Side-chain replacements in a nanobody against the DNA polymerase III chi subunit

A protein surface that mixes nonpolar side chains with charges and exposed peptide groups poses a double problem: a binder must cover the greasy parts while compensating the polar ones for the water they lose. The surface considered here belonged to a putative DNA polymerase III chi subunit from Alphaproteobacteria, and the binder was a nanobody (VHH).

Target sequence: MAEVAFYHLIAWPLERALPKLLERTVESGKRAVVIAGSDARVESLDMVLWTYEADSWLPHGTSRMGHPANQPVWLTMQDENPNGAQFLFLTEGMTSDRLAEYERCFDLFDGNDPQAVQAARERWTACKAAGHDLAYWRQTDQGRWERQA

Starting nanobody: DVQLVESGGGLVQPGGSLRLSCAASGFTSSLAAMGWFRQAPGKEREFIGAIILDSGSTYYAVSEKGRFTISRDNSKNTLYLQMNSLRPEDTAVYYCAALANRGSSITKAKLYDYWGQGTLVTVSS

This is the structural model for those sequences.
């Protein structure tokens, strides 16, 4: 059994929401893995983490660099946990066979794309059938998260 | 320790092109990114663009996208800034900078660990 939170992105795209969630993760003393769907998407999100805001600190790595054990945040397209992460972030429909290994799992999906919303409902149903502990968060227009279930 | 030396500055006419070079020496294997900044008189240092050294990915300030290109040589010890379509507003001292801390933003000058002395670019008729 895993704790899986579904994050319905509305006002903020993934590129804005993800760095803030990762900041909270690192500030709490936890590590994260972020799974993206392609090498190009990993590279894009890597650059986002380098550039999103100048006044915060967010160490991160990808498979292009060595020493994953030294990185609080690991961006990958593989279902792997090489940095000892407690939190898993699944982007854009990605899934994992290793959910139960994490303290918390986050399913981030584009709430402005009806196909992405429908796909997220299917993942929710599958996670519920598998006996996972589910939460559903919807983003407000100001970027705050409100629990809906 | 890392040393950075810029060269290639000078006087150029509006619409012209100029290529700046930054020679890096010393313990350069510790670096994560290198970038270009500029400072006009009376203004703060302004981010132009940077390259992530392990991936080769580049990022540019929105205002400079399409006019400026960052590249490096095969030895990866020299960073270049190719500037095209230059305007009088581009007149500034141009600085090369290097960042060792992989957690820092690449766009904020105060987070860069190493700086060159700067090279003056003047765009005027």
């Amino acid at each position: 059994m895993a704790e899986v939170a579904f994050y319905h992105l509305i006002a903020w795209p993934l590129e804005r929401a993800l760095p803030k969630l990762l900041e909270r993760t690192v500030e709490s003393g936890k590590r994260a893995v972020v799974i993206a769907g392609s090498d190009a998407r990993v590279e894009s999100l890597d650059m986002v983490l380098w550039t999103y805001e100048a006044d915060s600190w967010l160490p991160h790595g990808t498979s292009r660099m060595g020493h994953p054990a030294n990185q609080p945040v690991w961006l990958t397209m593989q279902d792997e946990n090489p940095n000892g992460a407690q939190f898993l972030f699944l982007t854009e429909g990605m899934t994992s066979d290793r959910l139960a290994e994490y303290e918390r799992c986050f399913d981030l999906f584009d709430g402005n794309d009806p196909q992405a919303v429908q796909a997220a409902r299917e993942r929710w149903t599958a996670c519920k059938a598998a006996g996972h502990d589910l939460a559903y968060w919807r983003q407000t227009d100001q970027g705050r998260w409100e629990r809906q279930a | 320790d890392v040393q950075l030396v810029e060269s290639g500055g000078g006087l150029v006419q509006p619409g012209g092109s100029l290529r700046l070079s930054c020679a890096a020496s010393g313990f350069t294997s510790s670096l994560a990114a290198m970038g270009w900044f500029r400072q006009a008189p009376g203004k703060e240092r302004e981010f132009i663009g940077a390259i992530i050294l392990d991936s080769g990915s580049t990022y540019y300030a929105v205002s400079e996208k399409g006019r400026f290109t960052i590249s490096r040589d095969n030895s990866k010890n020299t960073l270049y800034l190719q500037m095209n379509s230059l305007r009088p507003e581009d007149t500034a001292v141009y600085y090369c900078a290097a960042l060792a801390n992989r957690g820092s933003s690449i766009t904020k000058a105060k987070l860069y660990d190493y700086w060159g002395q700067g090279t003056l670019v003047t765009v005027s008729s």

All structures were generated by modelling, and all effects on binding were predicted from those structures rather than measured. Each variant was made from, and compared with, the best design up to that point, called the template. Numbering is sequential along each chain and follows no antibody scheme. Residues belong to the nanobody unless identified as the target's.

1. The replacement G103→D put an acidic side chain into CDR3, the third binding loop. The starting design had no reliable placement on the target, so the glycine had no assignable contacts. The variant was predicted to bind more weakly. Its placement was also uncertain, leaving no structural explanation.

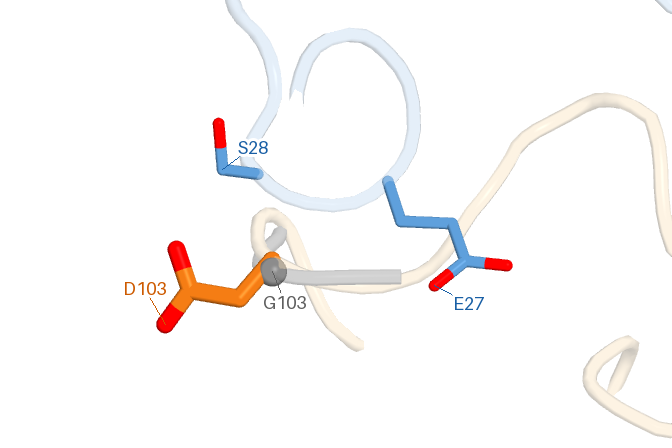
G103→D near target E27 and S28, with the old binder laid onto the new pose; old side chains are gray, new ones orange and target residues blue. Dashes in these pictures mark polar contacts in a single prediction; only those that persist from model to model count as bonds in the text.

2. In CDR2, I52→N exchanged a branched hydrocarbon, whose partners were unknown, for a polar amide. The predicted effect was negative. No dependable complex emerged to show why.

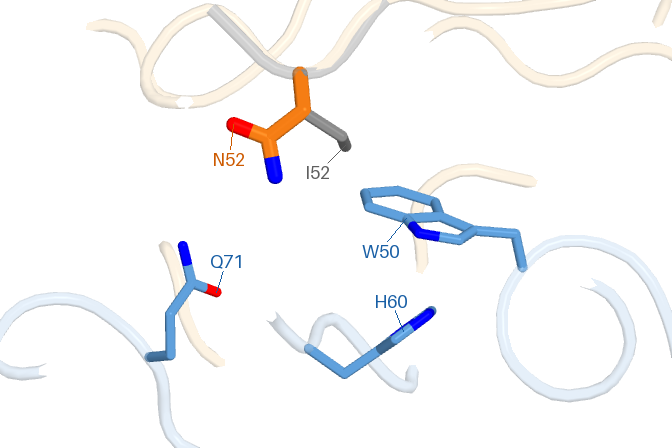
I52→N with target W50, H60 and Q71, the old binder superimposed on the new pose.

3. A32→L enlarged a small CDR1 side chain that likewise had no defined contacts. The replacement was predicted to be harmful, and the starting design remained the template. The leucine could not be assigned partners either.

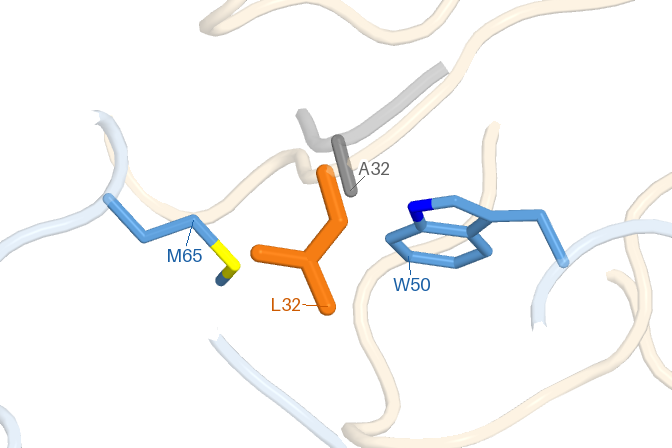
A32→L with target W50 and M65.

4. L111→W introduced a broad aromatic ring in place of a CDR3 leucine with no established partners. This variant was predicted to bind far more tightly and became the template. The nanobody now took up a defined position, with W111 lying against target D55 and W57 and hydrogen bonding to the backbone of target A54. An indole offers both a flat surface and a hydrogen bond donor, which probably helped to anchor CDR3 on this target loop.

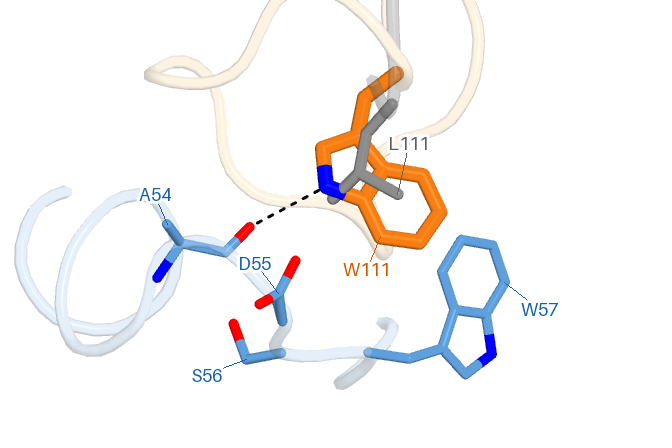
L111→W with target A54, D55, S56 and W57.

5. I106→L/W111→Y changed two CDR3 residues. I106 had rested on target W50 and T51, sharing a main-chain hydrogen bond with the former, while W111 had engaged target A54, D55 and W57. The predicted effect was positive, and both replacements were carried forward. L106 preserved the isoleucine's contacts, whereas Y111 touched only target W57. Nearby, R102 gained contact with target G61, and S104 reached target Y52 and bonded to the backbone of target S56. In exchange, N101 left target W57, and backbone hydrogen bonds from R102 to target H60 and from G103 to target L58 disappeared. The loop may have settled into a better overall fit, but neither replacement could be credited alone.

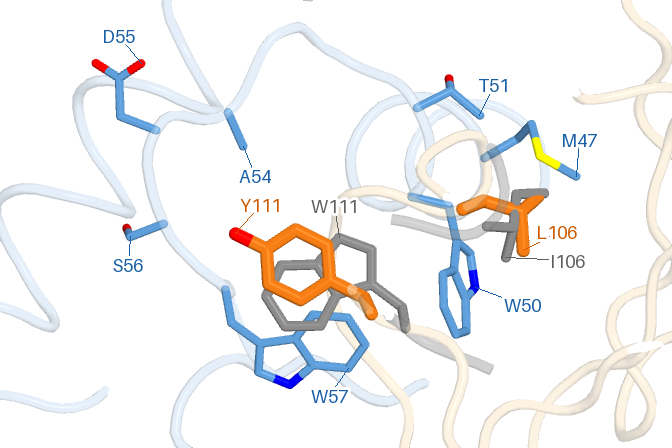
I106→L/W111→Y with target M47, W50, T51 and A54 through W57.

6. T58→E/L99→F altered a CDR2 threonine that grazed target M47 and a CDR3 leucine that bridged target W50 and W57. Much weaker binding was predicted. E58 found no lasting partner, and F99 retained only target W50. R102 also lost target G61, while S104 lost target Y52 and its main-chain bond to target L58. The larger ring may have displaced CDR3, although the new charge could also have contributed.

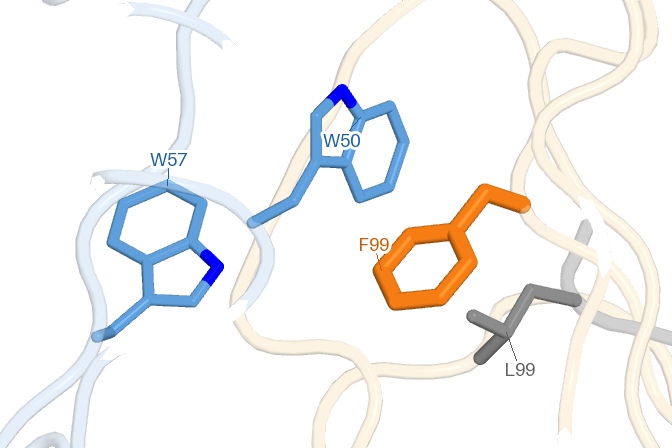
L99→F with target W50 and W57.

7. In I52→P/L106→F, the outgoing isoleucine had touched target M47 and W50, and the leucine target W50 and T51. The pair was predicted to be very harmful. The model no longer placed the nanobody reliably. Proline restricts the backbone and phenylalanine needs more room than leucine, so either could have spoiled the fit against the target helix.

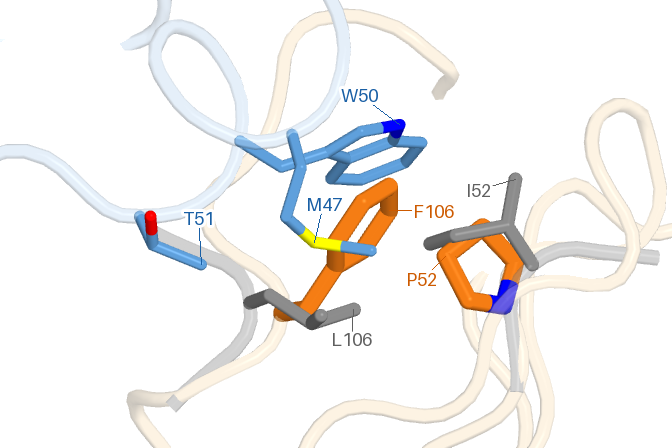
I52→P/L106→F laid onto the earlier design's pose, with target M47, W50 and T51.

8. I52→F/S104→I combined a larger residue beside target M47 and W50 with a nonpolar one in CDR3. S104 had nestled against target Y52 and L58 and hydrogen bonded to the target backbone at S56 and L58. The predicted effect was strongly negative, and no trustworthy binding geometry remained. Loss of the serine hydroxyl was a plausible cause, but crowding at either position could not be excluded.

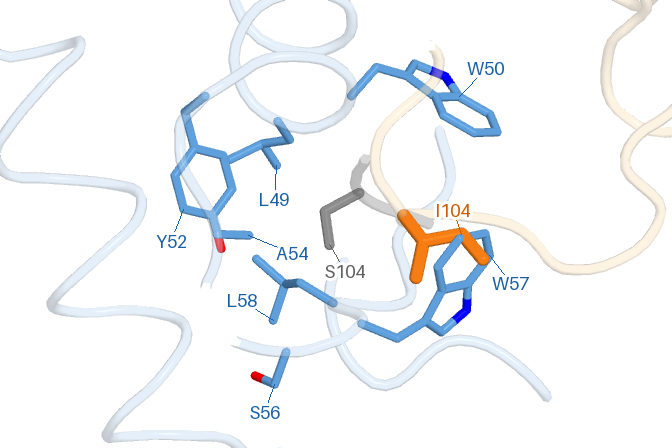
S104→I laid onto the earlier design's pose, with target residues including Y52, S56 and L58.

9. S55→H/Y59→F changed two CDR2 residues: a serine that brushed target R64 and a tyrosine that lay across target M47 and T51. The variant was predicted to bind far more weakly. Its position was too uncertain to reveal whether the added imidazole or the missing tyrosine hydroxyl mattered more.

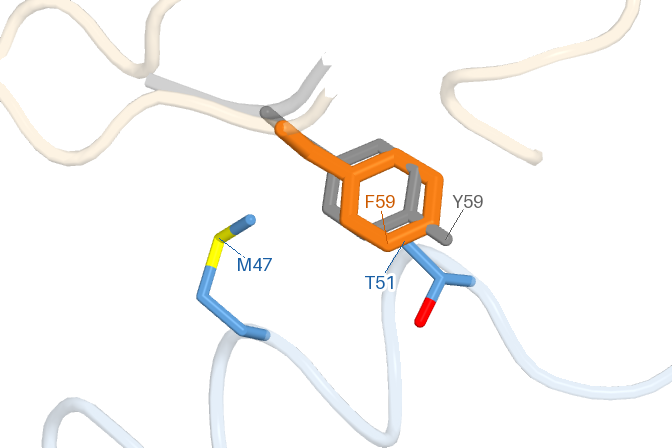
Y59→F with target M47 and T51.

10. L106→I/Y111→P restored isoleucine next to target W50 and T51 and replaced the ring that met target W57. Predicted binding weakened sharply, and the complex lost its defined arrangement. Because I106 had been accommodated in variant 4, suspicion fell mainly on the proline, which both removed an aromatic surface and constrained the loop.

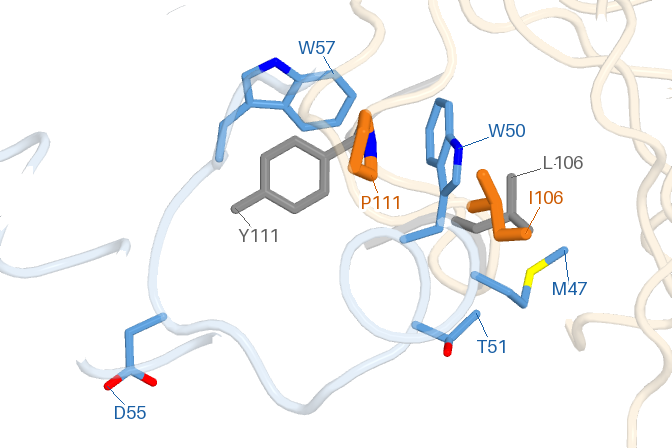
L106→I/Y111→P laid onto the earlier design's pose, with target M47, W50, T51, D55 and W57.

11. S104→D changed only the serine that touched target Y52 and bonded to the target backbone at S56 and L58. It was predicted to be highly harmful. No reliable contacts could be assigned afterward. A serine hydroxyl can donate a hydrogen bond to a peptide carbonyl, whereas a carboxylate cannot and is costly to bury, so aspartate probably suited this close approach poorly.

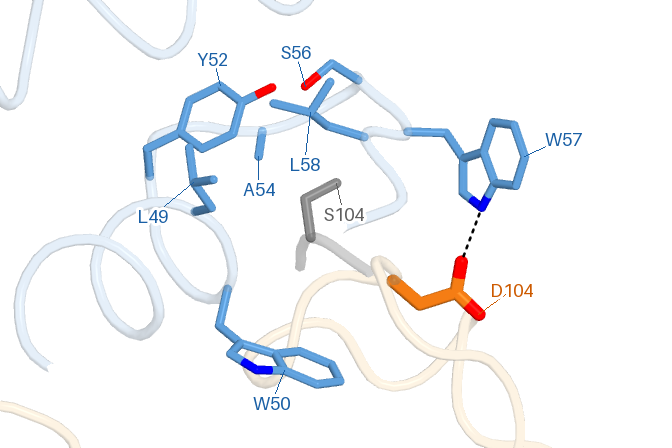
S104→D with target L49, W50, Y52, A54 and S56 through L58.

12. Y111→H put imidazole in place of the phenol that rested on target W57. The predicted effect was negative. H111 lay against target D55 instead. Backbone-mediated hydrogen bonds appeared from R102 to target H60, G103 to target L58 and S105 to target A54, while the contacts gained in variant 5 with target G61, Y52 and S56 vanished. The smaller, more polar ring was apparently a poorer partner for the target tryptophan, and the new bonds did not compensate.

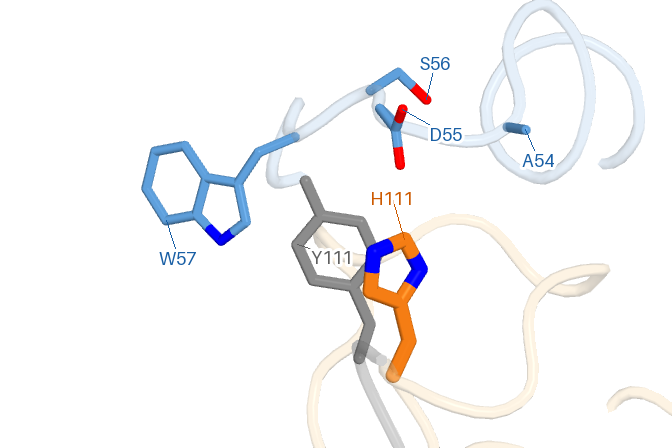
Y111→H with target A54, D55, S56 and W57.

13. R102→F/S104→I made two polar residues nonpolar. R102 had formed a salt bridge with target D46, hydrogen bonded to target W57 and H60, and touched target W50, G61 and M65; S104 had engaged target Y52, S56 and L58. The predicted effect was roughly neutral, and the template was retained. The nanobody, however, was docked differently. F102 met target W137 and W145 and bonded through its backbone to target Y7. I104 lay among target E3, V4 and D133 through A135, with a backbone bond to target R147. The tie thus concerned another interface and did not show that the original site tolerated these replacements.

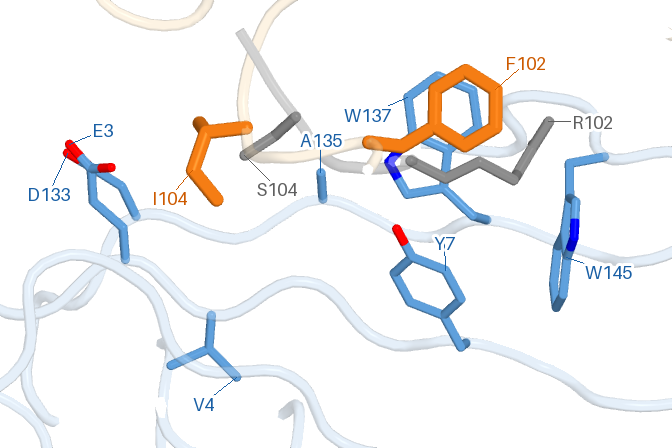
R102→F/S104→I with target E3, V4, Y7, D133, A135, W137 and W145, the old binder superimposed on the new pose.

14. S105→G/Y111→F removed two hydroxyl groups from CDR3. S105 had shared a main-chain hydrogen bond with target W50, and Y111 had contacted target W57. Together the replacements were predicted to be helpful, and this variant became the template. G105 kept the bond, which required no side chain, and F111 covered target S56 as well as W57. Glycine may have eased the turn of the loop, or the less polar ring may have seated better; the two effects were not separated.

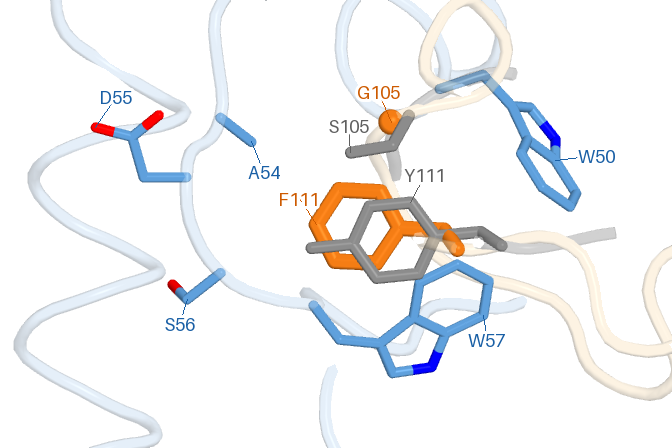
S105→G/Y111→F with target W50 and A54 through W57.

15. I52→L/F111→L placed leucine at two positions, the first in contact with target W50 and the second with target S56 and W57. The variant was predicted to bind more weakly. Although L52 reached both M47 and W50 of the target, L111 only skimmed target W57, and L99 lost contact with it. Poorer coverage of that tryptophan was the likely cost, in keeping with variant 4, though a contribution from position 52 remained possible.

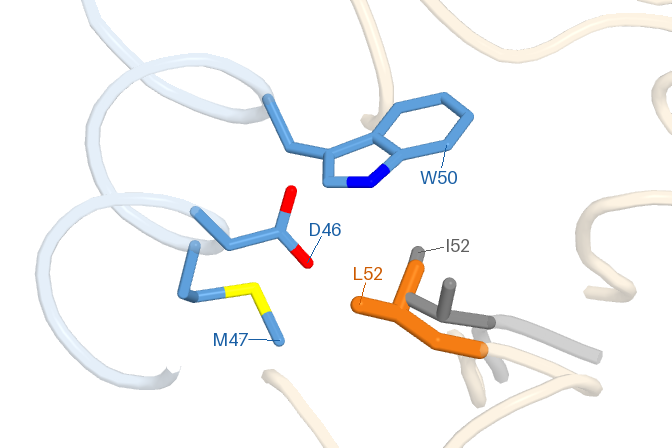
I52→L with target D46, M47 and W50.

16. G103→M added a long side chain where glycine had lightly touched target L49, W50 and W57 through H60. A large negative effect was predicted. M103 made contact with target W57, but L99 lost that partner and S104 no longer packed against target L58. Glycine's small size probably let the loop approach closely, so its faint contacts did not signal an empty pocket waiting to be filled.

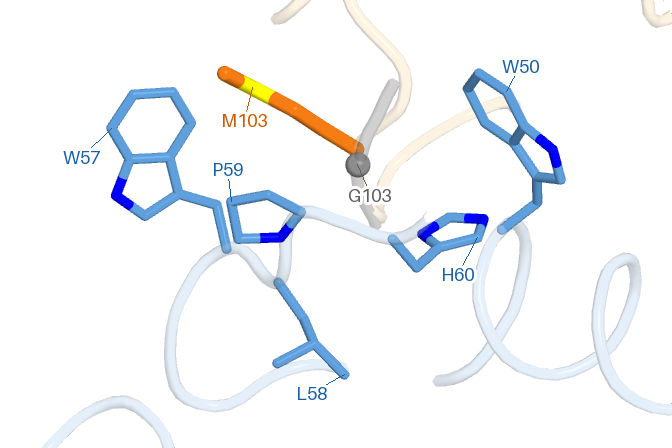
G103→M with target W50 and W57 through H60.

17. Y59→I/S104→T introduced two β-branched residues, replacing the tyrosine on target M47 and T51 and the serine that engaged target Y52, S56 and L58. The variant was predicted to bind much more weakly. I59 kept the same partners. T104 touched target S56, W57 and L58, but exchanged the serine's hydrogen bonds for one to the backbone of target L49. An extra methyl group may have been enough to upset this network, although the tyrosine ring was lost at the same time.

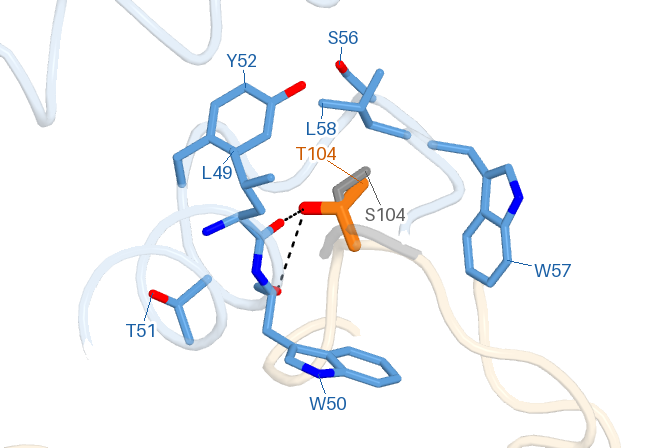
S104→T with target L49 through Y52 and S56 through L58.

18. S57→Y/T58→L enlarged two CDR2 residues that each made glancing contact with target M47. The combination was predicted to be very harmful. Y57 settled against that methionine, while L58 had no consistent partner. These contacts did not explain so large a loss.

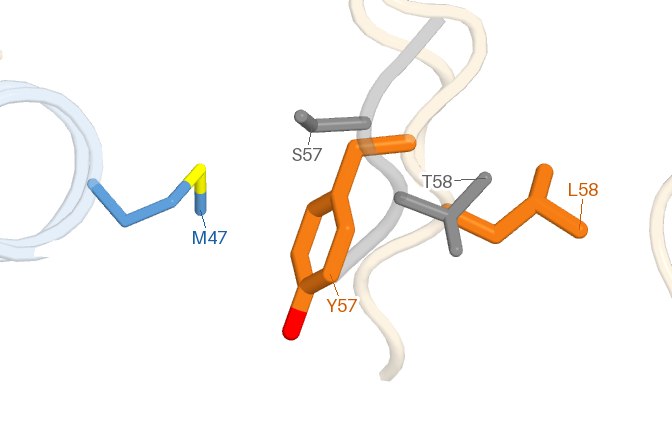
S57→Y/T58→L with target M47.

The best design was variant 14, which differed from the start by S105→G/I106→L/L111→F. It was predicted to bind far more tightly than the starting nanobody, and its interface was modelled with moderate confidence.

Final nanobody: DVQLVESGGGLVQPGGSLRLSCAASGFTSSLAAMGWFRQAPGKEREFIGAIILDSGSTYYAVSEKGRFTISRDNSKNTLYLQMNSLRPEDTAVYYCAALANRGSGLTKAKFYDYWGQGTLVTVSS

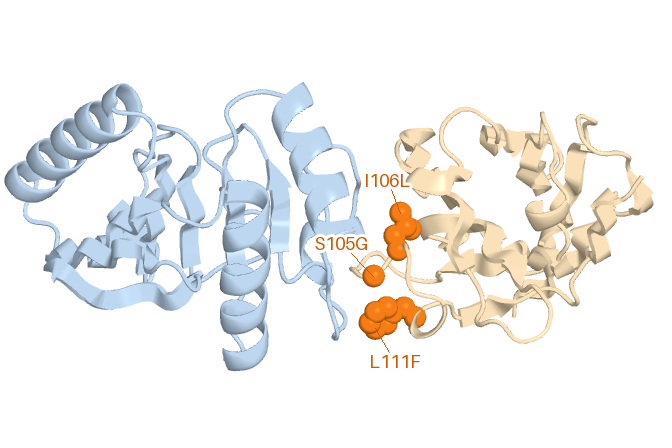
The whole final complex, with the target pale blue, the nanobody pale orange and side chains that differ from the start as orange spheres.

The predictions favored a binder that surrounded target W50 and W57 with nonpolar side chains while hydrogen bonding to the neighboring backbone. Aliphatic residues at binder positions 52, 99 and 106 covered target W50, with L99 also reaching target W57, and Y59 lay on target M47 and T51. Position 111 was best served by a sizable, largely nonpolar aromatic ring beside target W57. The polar side of the interface rested on R102, paired with target D46 and H60, on the small hydroxyl-bearing S104 against the target backbone, and on main-chain bonds from G105 and L106 to target W50.

At this site, the predictions argued against replacing glycine at 103, adding charge or branching at 104, or using leucine, histidine or proline at 111. Larger rings at 52, 99 and 106 and the other CDR2 replacements were also disfavored, though only as members of pairs. Above all, the models favored a CDR3 that stayed compact at positions 103 to 105 and presented an aromatic face at 111.